Designing a minibinder against a Trp operon repressor homolog

The binder covers a mostly helical patch on a Trp operon repressor homolog from Gammaproteobacteria, where an arginine and two glutamines lie near alanines, an isoleucine and short loops. All structures and outcomes here are computed, so they are plausible predictions that no experiment has checked.

The target: MENVRWQSVLELVSLPRASEDTAMLLGLLLSHDEREAIGGRLAVFRALLDGQQSQRQIAASLGVSIATITRASNNLKTMSEAERALLSRLIL

The starting binder, 71 residues long: SPARPLTPRDIAILRVSLAEAEAMGRGEPTGEILAQVPHSDDEFTDAFASLSPEDQRRVNEVYREAARRAQ

Predicted complex (target, then binder):
Amino acid sequence: MENVRWQSVLELVSLPRASEDTAMLLGLLLSHDEREAIGGRLAVFRALLDGQQSQRQIAASLGVSIATITRASNNLKTMSEAERALLSRLIL
Amino acid sequence: SPARPLTPRDIAILRVSLAEAEAMGRGEPTGEILAQVPHSDDEFTDAFASLSPEDQRRVNEVYREAARRAQ
């Protein structure tokens, strides 16, 4: 994710703002389906980092596809311990 | 992993996993269901990956419905 356009998005979303302003911006930038997908991925990462549920229990709890959960789990396995700790601090 | 033929163990894992999801949707205990066929997350994902795309969609719908009912 290192192209110029993506970098511009990162700079924009890094600015602090009220949640309703963020909602307006992301509503313009993302489709309904893209927002649903991002929300689902965030919920899956939170559940995996919490470590209290199996992947199937996460699927039954959140209603997300098995493939989505498998991909998220594999992504976490590629991260260093320090990276996972940072992720936990950021999203939990 | 490549699609391989479903084994009887794959079928058993899928059956108890679907029963677990349905019980979770009803807010019921799942421990006795899972004890029928002890298995790992990897064994489940391998069994799921061996299903046809149509059957994968049907399985995913069971999990979606379980989540809806639990709310």

Each mutant is built on the incumbent, the best design so far, and compared with it. Its swaps carry forward only if it becomes the new incumbent. Swaps are always in the binder, and target residues are identified as such.

What do H39E and R64L do together? H39, in a loop, packs against and hydrogen-bonds to target R56, while R64 on helix 4 grazes target G63. Computed binding goes down sharply, and the mutant has no reliable placement on the target. Losing the ring beside the arginine may matter, though either swap could be responsible.

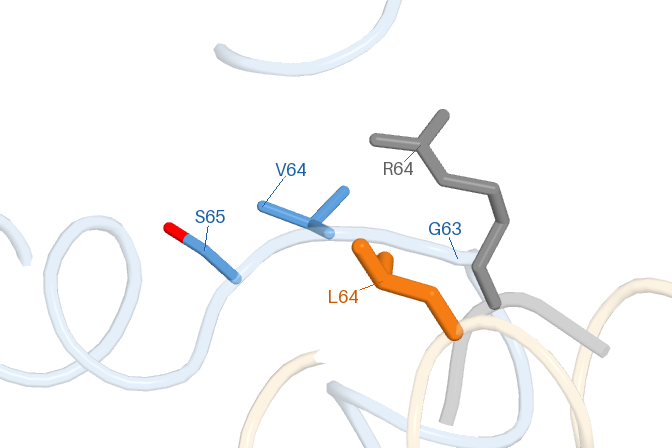
R64L near target G63, V64 and S65, with the old side chain gray, the new one orange and target residues blue. The close-ups each come from a single predicted structure, whose polar contacts are dashed; the description keeps to bonds found in a majority of the models.

How does the binder fare with D41L, T45D and Y63V? On helix 3, D41 forms a salt bridge with target R56 and a hydrogen bond to the backbone of target Q55, and T45 brushes target Q55 and T70. Y63 on helix 4 lies across target R56, A59, A60 and I66. The result is a large predicted loss, with no convincing complex. Leucine cannot make aspartate's polar bonds and valine covers less surface than tyrosine, so both are suspects.

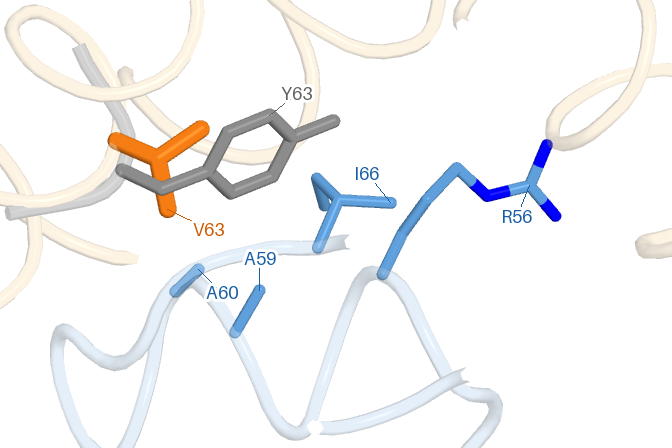
Y63V laid onto the earlier design's pose, with target R56, A59, A60 and I66.

What about S17L, R64Y and A67S? S17 on helix 1 hydrogen-bonds to target R56, and R64 skims target G63. A67 on helix 4 rests on target L62 and shares a backbone hydrogen bond with target A60. This mutant is expected to be a much weaker binder, and its position is uncertain. All three side chains grow, so crowding is one possible cause.

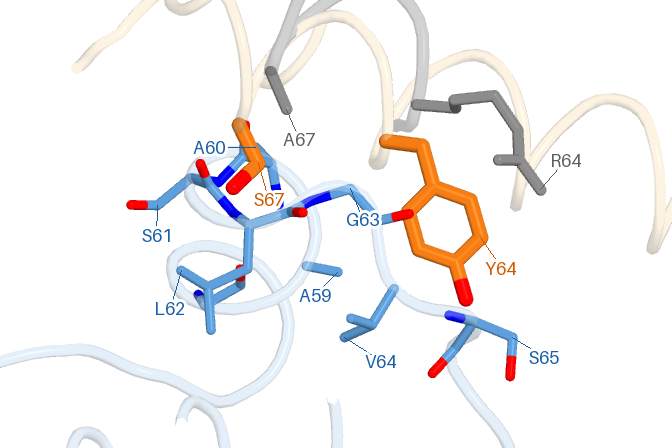
A67S and R64Y laid onto the earlier design's pose, beside target I58 through S65.

What follows from H39F, T45Q and N60D? H39 bonds to target R56, and T45 hardly reaches target Q55 and T70. N60 on helix 4 packs on target S65 and hydrogen-bonds to the backbone of target I66. Computed binding goes up, making this the incumbent. F39 still packs on the arginine, D60 keeps both of asparagine's contacts, and D41 gains a contact with target S54. Q45 now hydrogen-bonds to target Q55 and packs on target T70. Its longer reach may help, but no swap is tested alone.

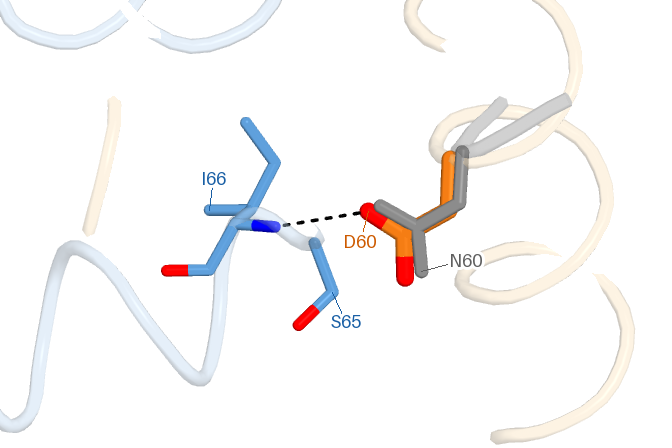
N60D beside target S65 and I66.

Where do D41H, Q45M and F48Y lead? D41 touches target S54, Q55 and R56, Q45 meets target Q55 and T70, and F48 on helix 3 packs on target I66. The predicted loss is large. H41 bonds to target Q55 but makes no salt bridge, M45 trades a hydrogen bond for packing on target I66 and T70, and Y48 stays on the isoleucine. Binder D42 also loses its salt bridge to target K77. Helix 3 probably gives up more in polar bonds than it recovers in packing.

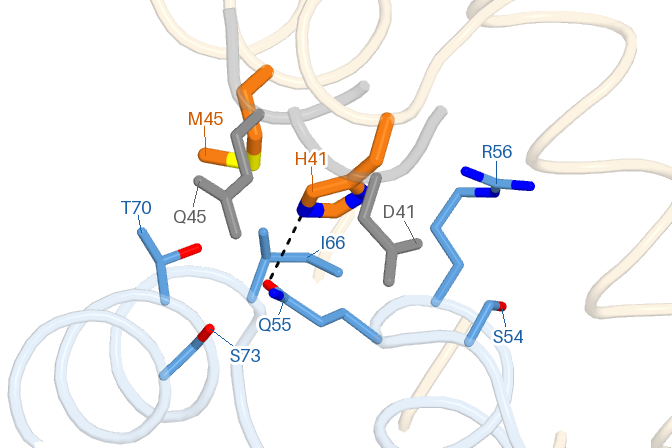
D41H and Q45M among target S54, Q55, R56, I66, T70 and S73.

And A21G, F48Y and A67L? A21 on helix 1 has no lasting target contact, F48 meets target I66, and A67 bonds to the backbone of target A60. A weaker binder is expected. Y48 adds a contact with target A67, while L67 packs on target A60 and S61 without the backbone bond. Binder M24 loses target A60, and Y63 loses target A59. The leucine may hold helix 4 away from the surface, and glycine may loosen helix 1.

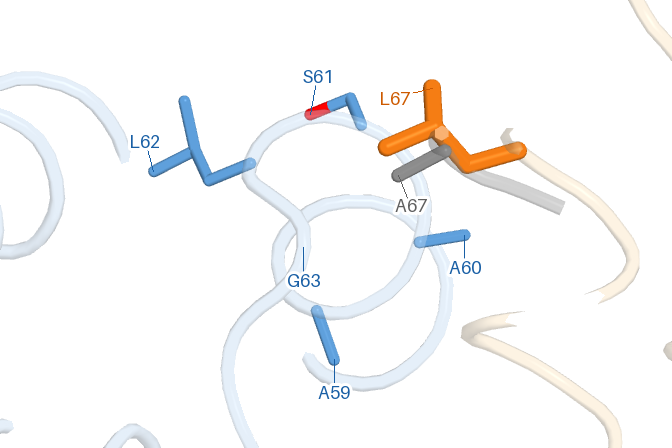
A67L beside target A59 through G63.

What happens with E20I and Y63H? E20 on helix 1 forms a salt bridge with target R56, and Y63 spans target R56, A59, A60 and I66. Computed binding falls steeply, leaving no dependable arrangement. Isoleucine removes the charge facing the arginine, and histidine puts a smaller, more polar ring on a largely nonpolar patch. Either could contribute.

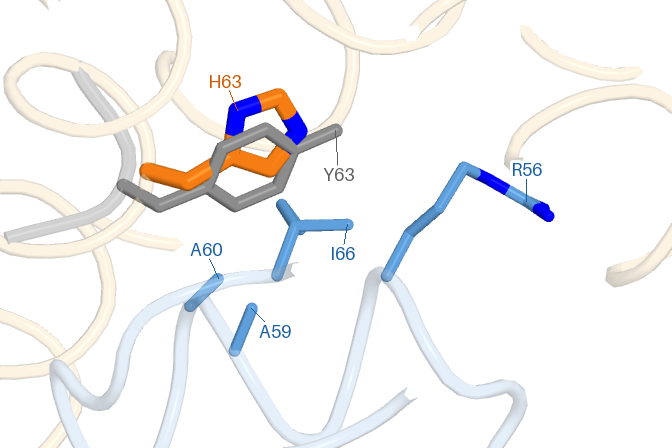
Y63H laid onto the earlier design's pose, with target R56, A59, A60 and I66.

What comes of A21N and L34E? A21 makes no regular contact, and L34 on helix 2 only brushes target R56. They bring a large predicted loss, with the binder's placement unresolved. Such sparse contacts do not explain it, though the polar replacements might disturb the binder's own fold.

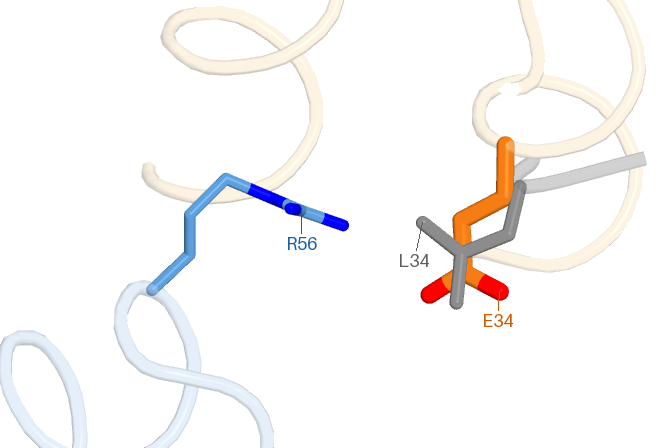
L34E near target R56.

How do M24Q, D41N and A66Q compare with the incumbent? M24 on helix 1 packs on target Q57 and A60, D41 meets target S54, Q55 and R56, and A66 on helix 4 grazes target A60. Computed binding goes down. Q24 has no stable contact, N41 retains only packing on target Q55, and Q66 packs on target A60. That added contact apparently cannot make up for methionine's packing and aspartate's bonds.

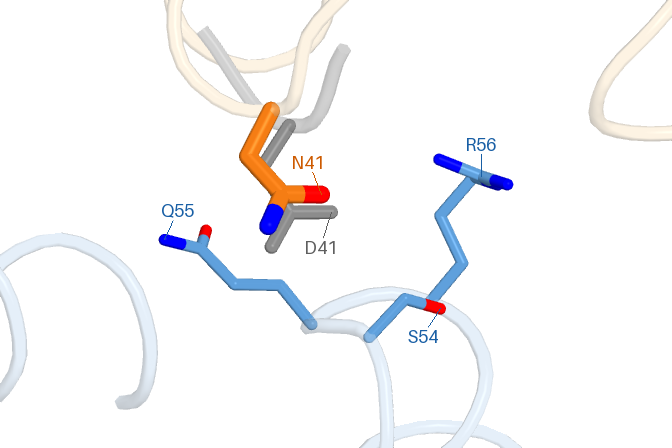
D41N beside target S54, Q55 and R56.

What is the effect of E20W with F44E? E20 pairs with target R56, and F44 on helix 3 packs on target R56 and I66. The mutant is expected to bind far more weakly, and no clear complex emerges. Although it still carries an acid that might meet the arginine, that charge replaces a ring against the isoleucine, probably a poor exchange.

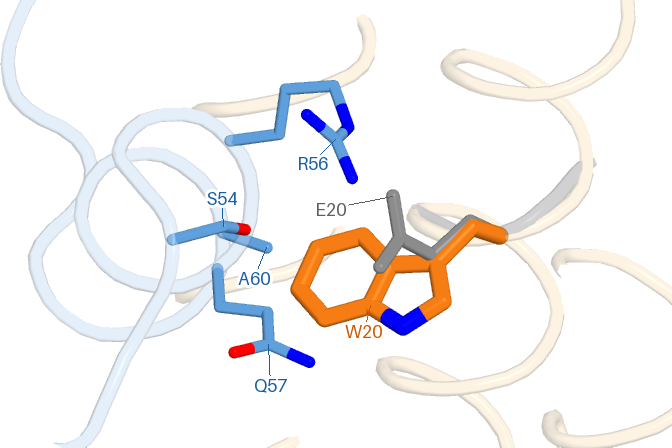
E20W laid onto the earlier design's pose, with target S54, R56, Q57 and A60.

How about E20F, F44I and D60P? E20 and F44 both contact target R56, F44 also meets target I66, and D60 sits against target S65 and the backbone of target I66. The predicted loss is severe, with no trustworthy placement. Possible causes include the missing charge, isoleucine's shorter reach and a proline straining helix 4.

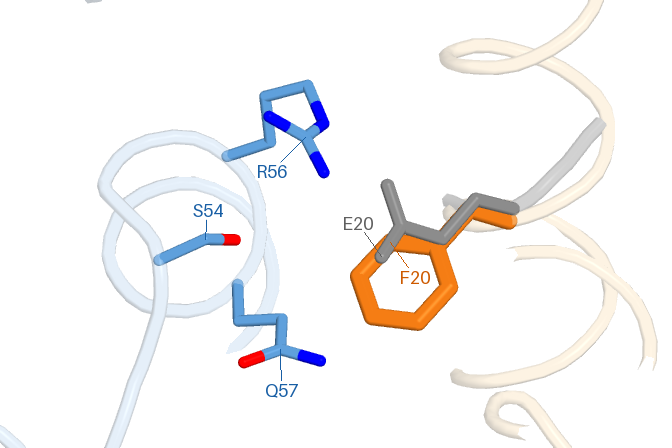
E20F laid onto the earlier design's pose, with target S54, R56 and Q57.

What do D42E, Y63S and R64K change? D42 on helix 3 pairs with target K77, Y63 covers target R56, A59, A60 and I66, and R64 skims target G63. This is expected to be a weaker binder. E42 makes no consistent contact despite keeping the charge, and S63 reaches only target A59. K64 packs on target G63 and E20 gains a hydrogen bond to target Q57, but these probably do not repay the lost ring and salt bridge. The complex does still form in the model without a ring at binder position 63.

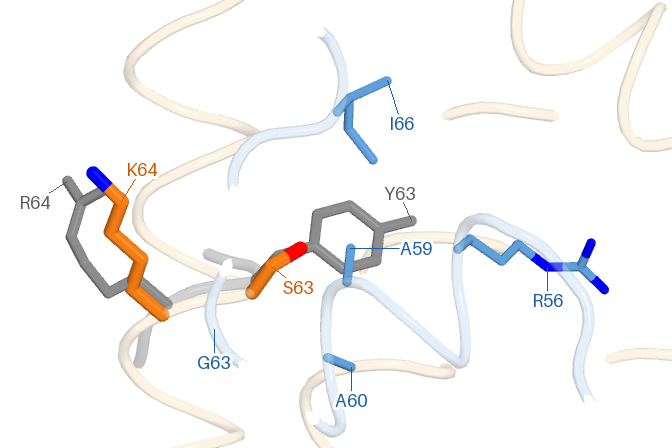
Y63S and R64K with target R56, A59, A60, G63 and I66.

Where does D60P with R64Q leave the binder? D60 packs on target S65 and bonds to the backbone of target I66, while R64 lightly touches target G63. Computed binding drops a long way. P60 merely packs on target I66, and Q64 grazes target A60 and V64. Binder E20, Q45 and Y63 gain hydrogen bonds, but M24 and F48 lose their packing. Proline cannot make the side-chain bond to the target backbone and may shift the whole interface.

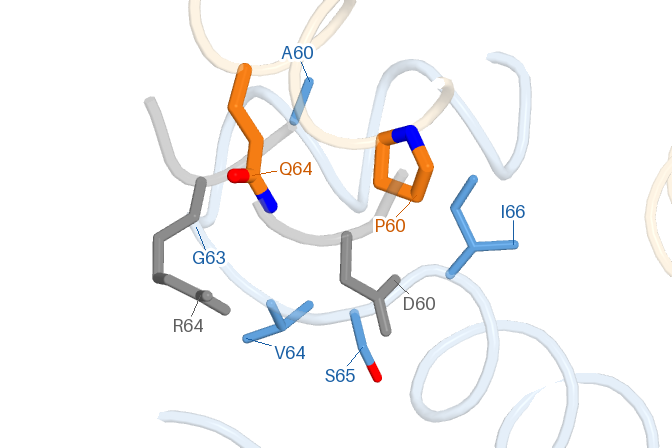
D60P and R64Q near target A60 and G63 through I66.

What results from F39A, D41T and F48R? F39 rests on target R56, D41 meets target S54, Q55 and R56, and F48 rests on target I66. A much weaker binder is predicted, with no settled position. Two rings and an acid go at once, and a positive charge beside the isoleucine is likely unwelcome.

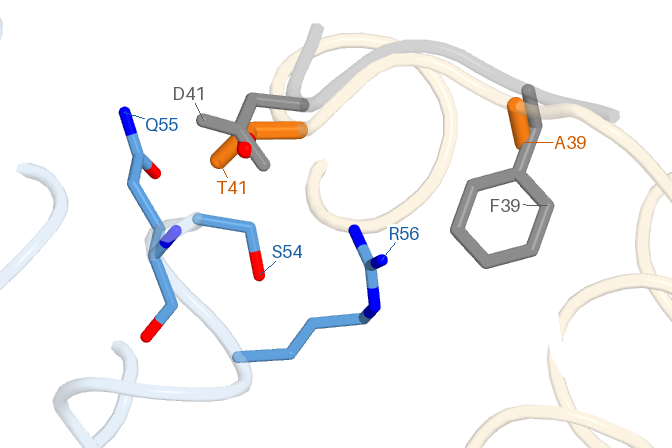
D41T and F39A laid onto the earlier design's pose, with target S54, Q55 and R56.

How do S17G, D60E and Y63R play out? S17 now only brushes target R56, D60 meets target S65 and I66, and Y63 covers target R56, A59, A60 and I66. They give a large predicted loss and no credible complex. R63 could repel the target's arginine, and E60 may be too long for the backbone bond.

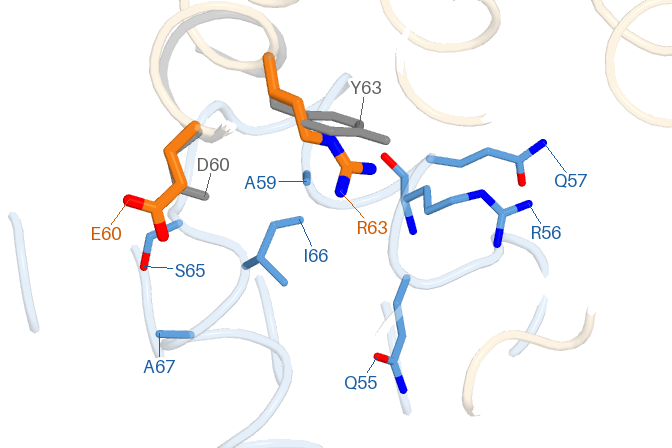
Y63R and D60E laid onto the earlier design's pose, with target Q55, R56, Q57, A59, S65, I66 and A67.

What about E20R and D60E? E20 pairs with target R56, and D60 contacts target S65 and the backbone of target I66. Computed binding goes far down, and the placement is unreliable. Reversing the charge plausibly turns attraction into repulsion, though the longer acid may share the blame.

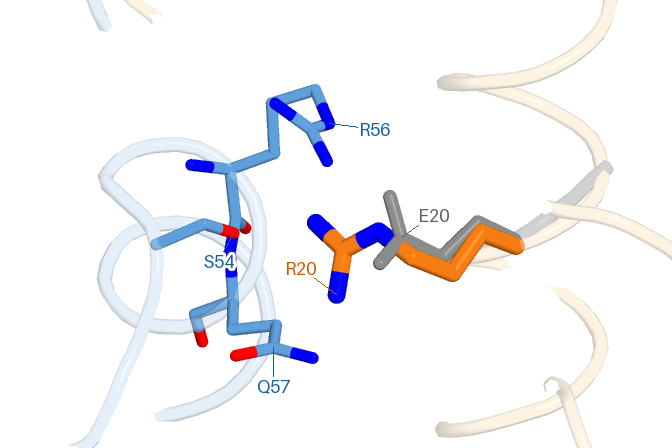
E20R laid onto the earlier design's pose, with target S54, R56 and Q57.

What do S17M, E20S and D41E bring? S17 grazes target R56, E20 and D41 both form salt bridges with it, and D41 also meets target S54 and Q55. The predicted loss is large, with no well-defined complex. Serine lacks glutamate's reach and charge, while the longer M17 and E41 may fit poorly around the arginine.

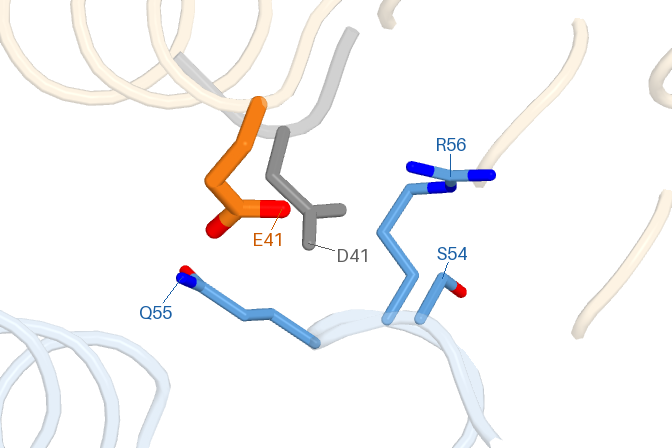
D41E laid onto the earlier design's pose, with target S54, Q55 and R56.

How does the binder respond to T30P, Y63F and A70I? T30 in a loop and A70 on helix 4 have no persistent contacts, while Y63 covers target R56, A59, A60 and I66. The mutant is expected to be a stronger binder and becomes the incumbent. F63 keeps all of tyrosine's packing, suggesting the hydroxyl is dispensable. I70 brushes target A60 and S61, and E20 gains a hydrogen bond to target Q57. P30 stays off the target but might stiffen its loop, so the credit cannot be assigned.

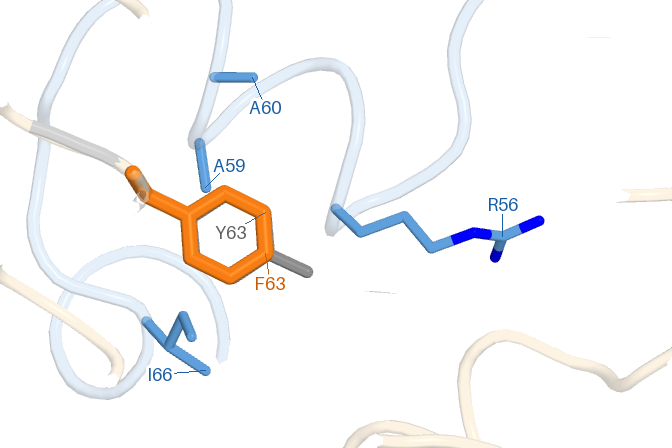
Y63F against target R56, A59, A60 and I66.

What happens with L34A and V37F? In this incumbent L34 packs on target R56, and V37, in a loop, makes no steady contact. There is a predicted gain, and both swaps are kept. A34 only grazes the arginine, F37 stays clear of the target, and P30 now packs on target Q57. D41 loses its contact with target S54 and its salt bridge to target R56. These contacts do not readily explain the gain, which may come from repacking within the binder.

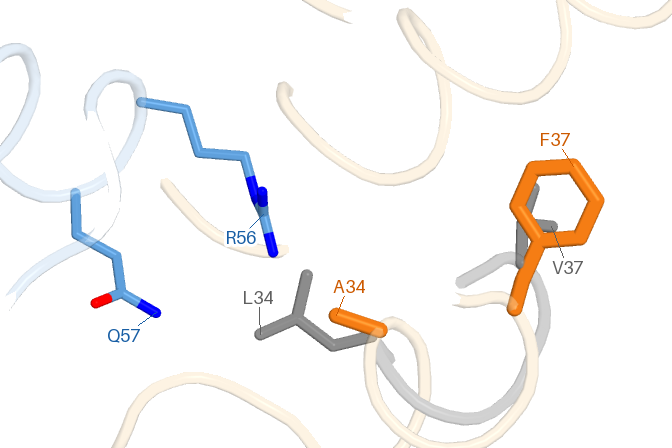
L34A and V37F near target R56 and Q57.

This mutant is the best overall, carrying T30P, L34A, V37F, H39F, T45Q, N60D, Y63F and A70I. Its interface is modelled with confidence, and it is expected to be a much stronger binder than the start.

The final binder: SPARPLTPRDIAILRVSLAEAEAMGRGEPPGEIAAQFPFSDDEFQDAFASLSPEDQRRVDEVFREAARRIQ

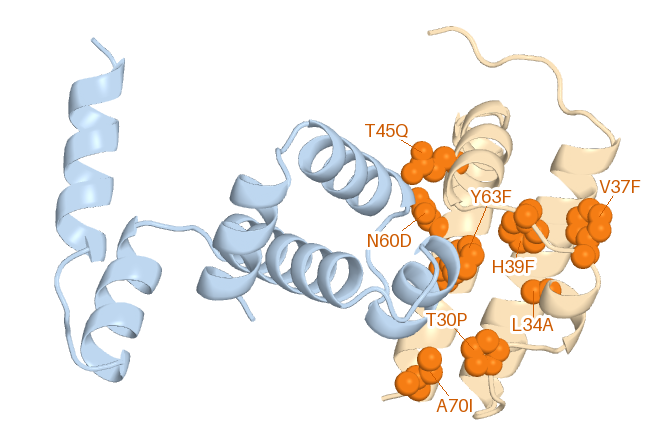
The whole final complex, with the target pale blue, the binder pale orange and side chains that differ from the start as orange spheres.

The predictions favor a binder that surrounds target R56 with a glutamate at binder position 20 and aromatic rings at 39, 44 and 63. F44 and F63, joined by F48, also cover target I66. Binder F63, M24 and A66 meet target A60, where a small A67 allows a backbone hydrogen bond.

Around this core, the favored polar residues on the binder are D41 and Q45 for target Q55, D42 for target K77, and a short aspartate or asparagine at 60 for the backbone of target I66. D41 keeps its bond to the target backbone in the best design, while its salt bridge appears dispensable.

The predictions argue against replacing binder E20 or D41, putting charges or small side chains in place of the rings, placing proline or glutamate at binder position 60, and enlarging binder A67. Since every mutant combines swaps, these preferences are inferences from groups of changes.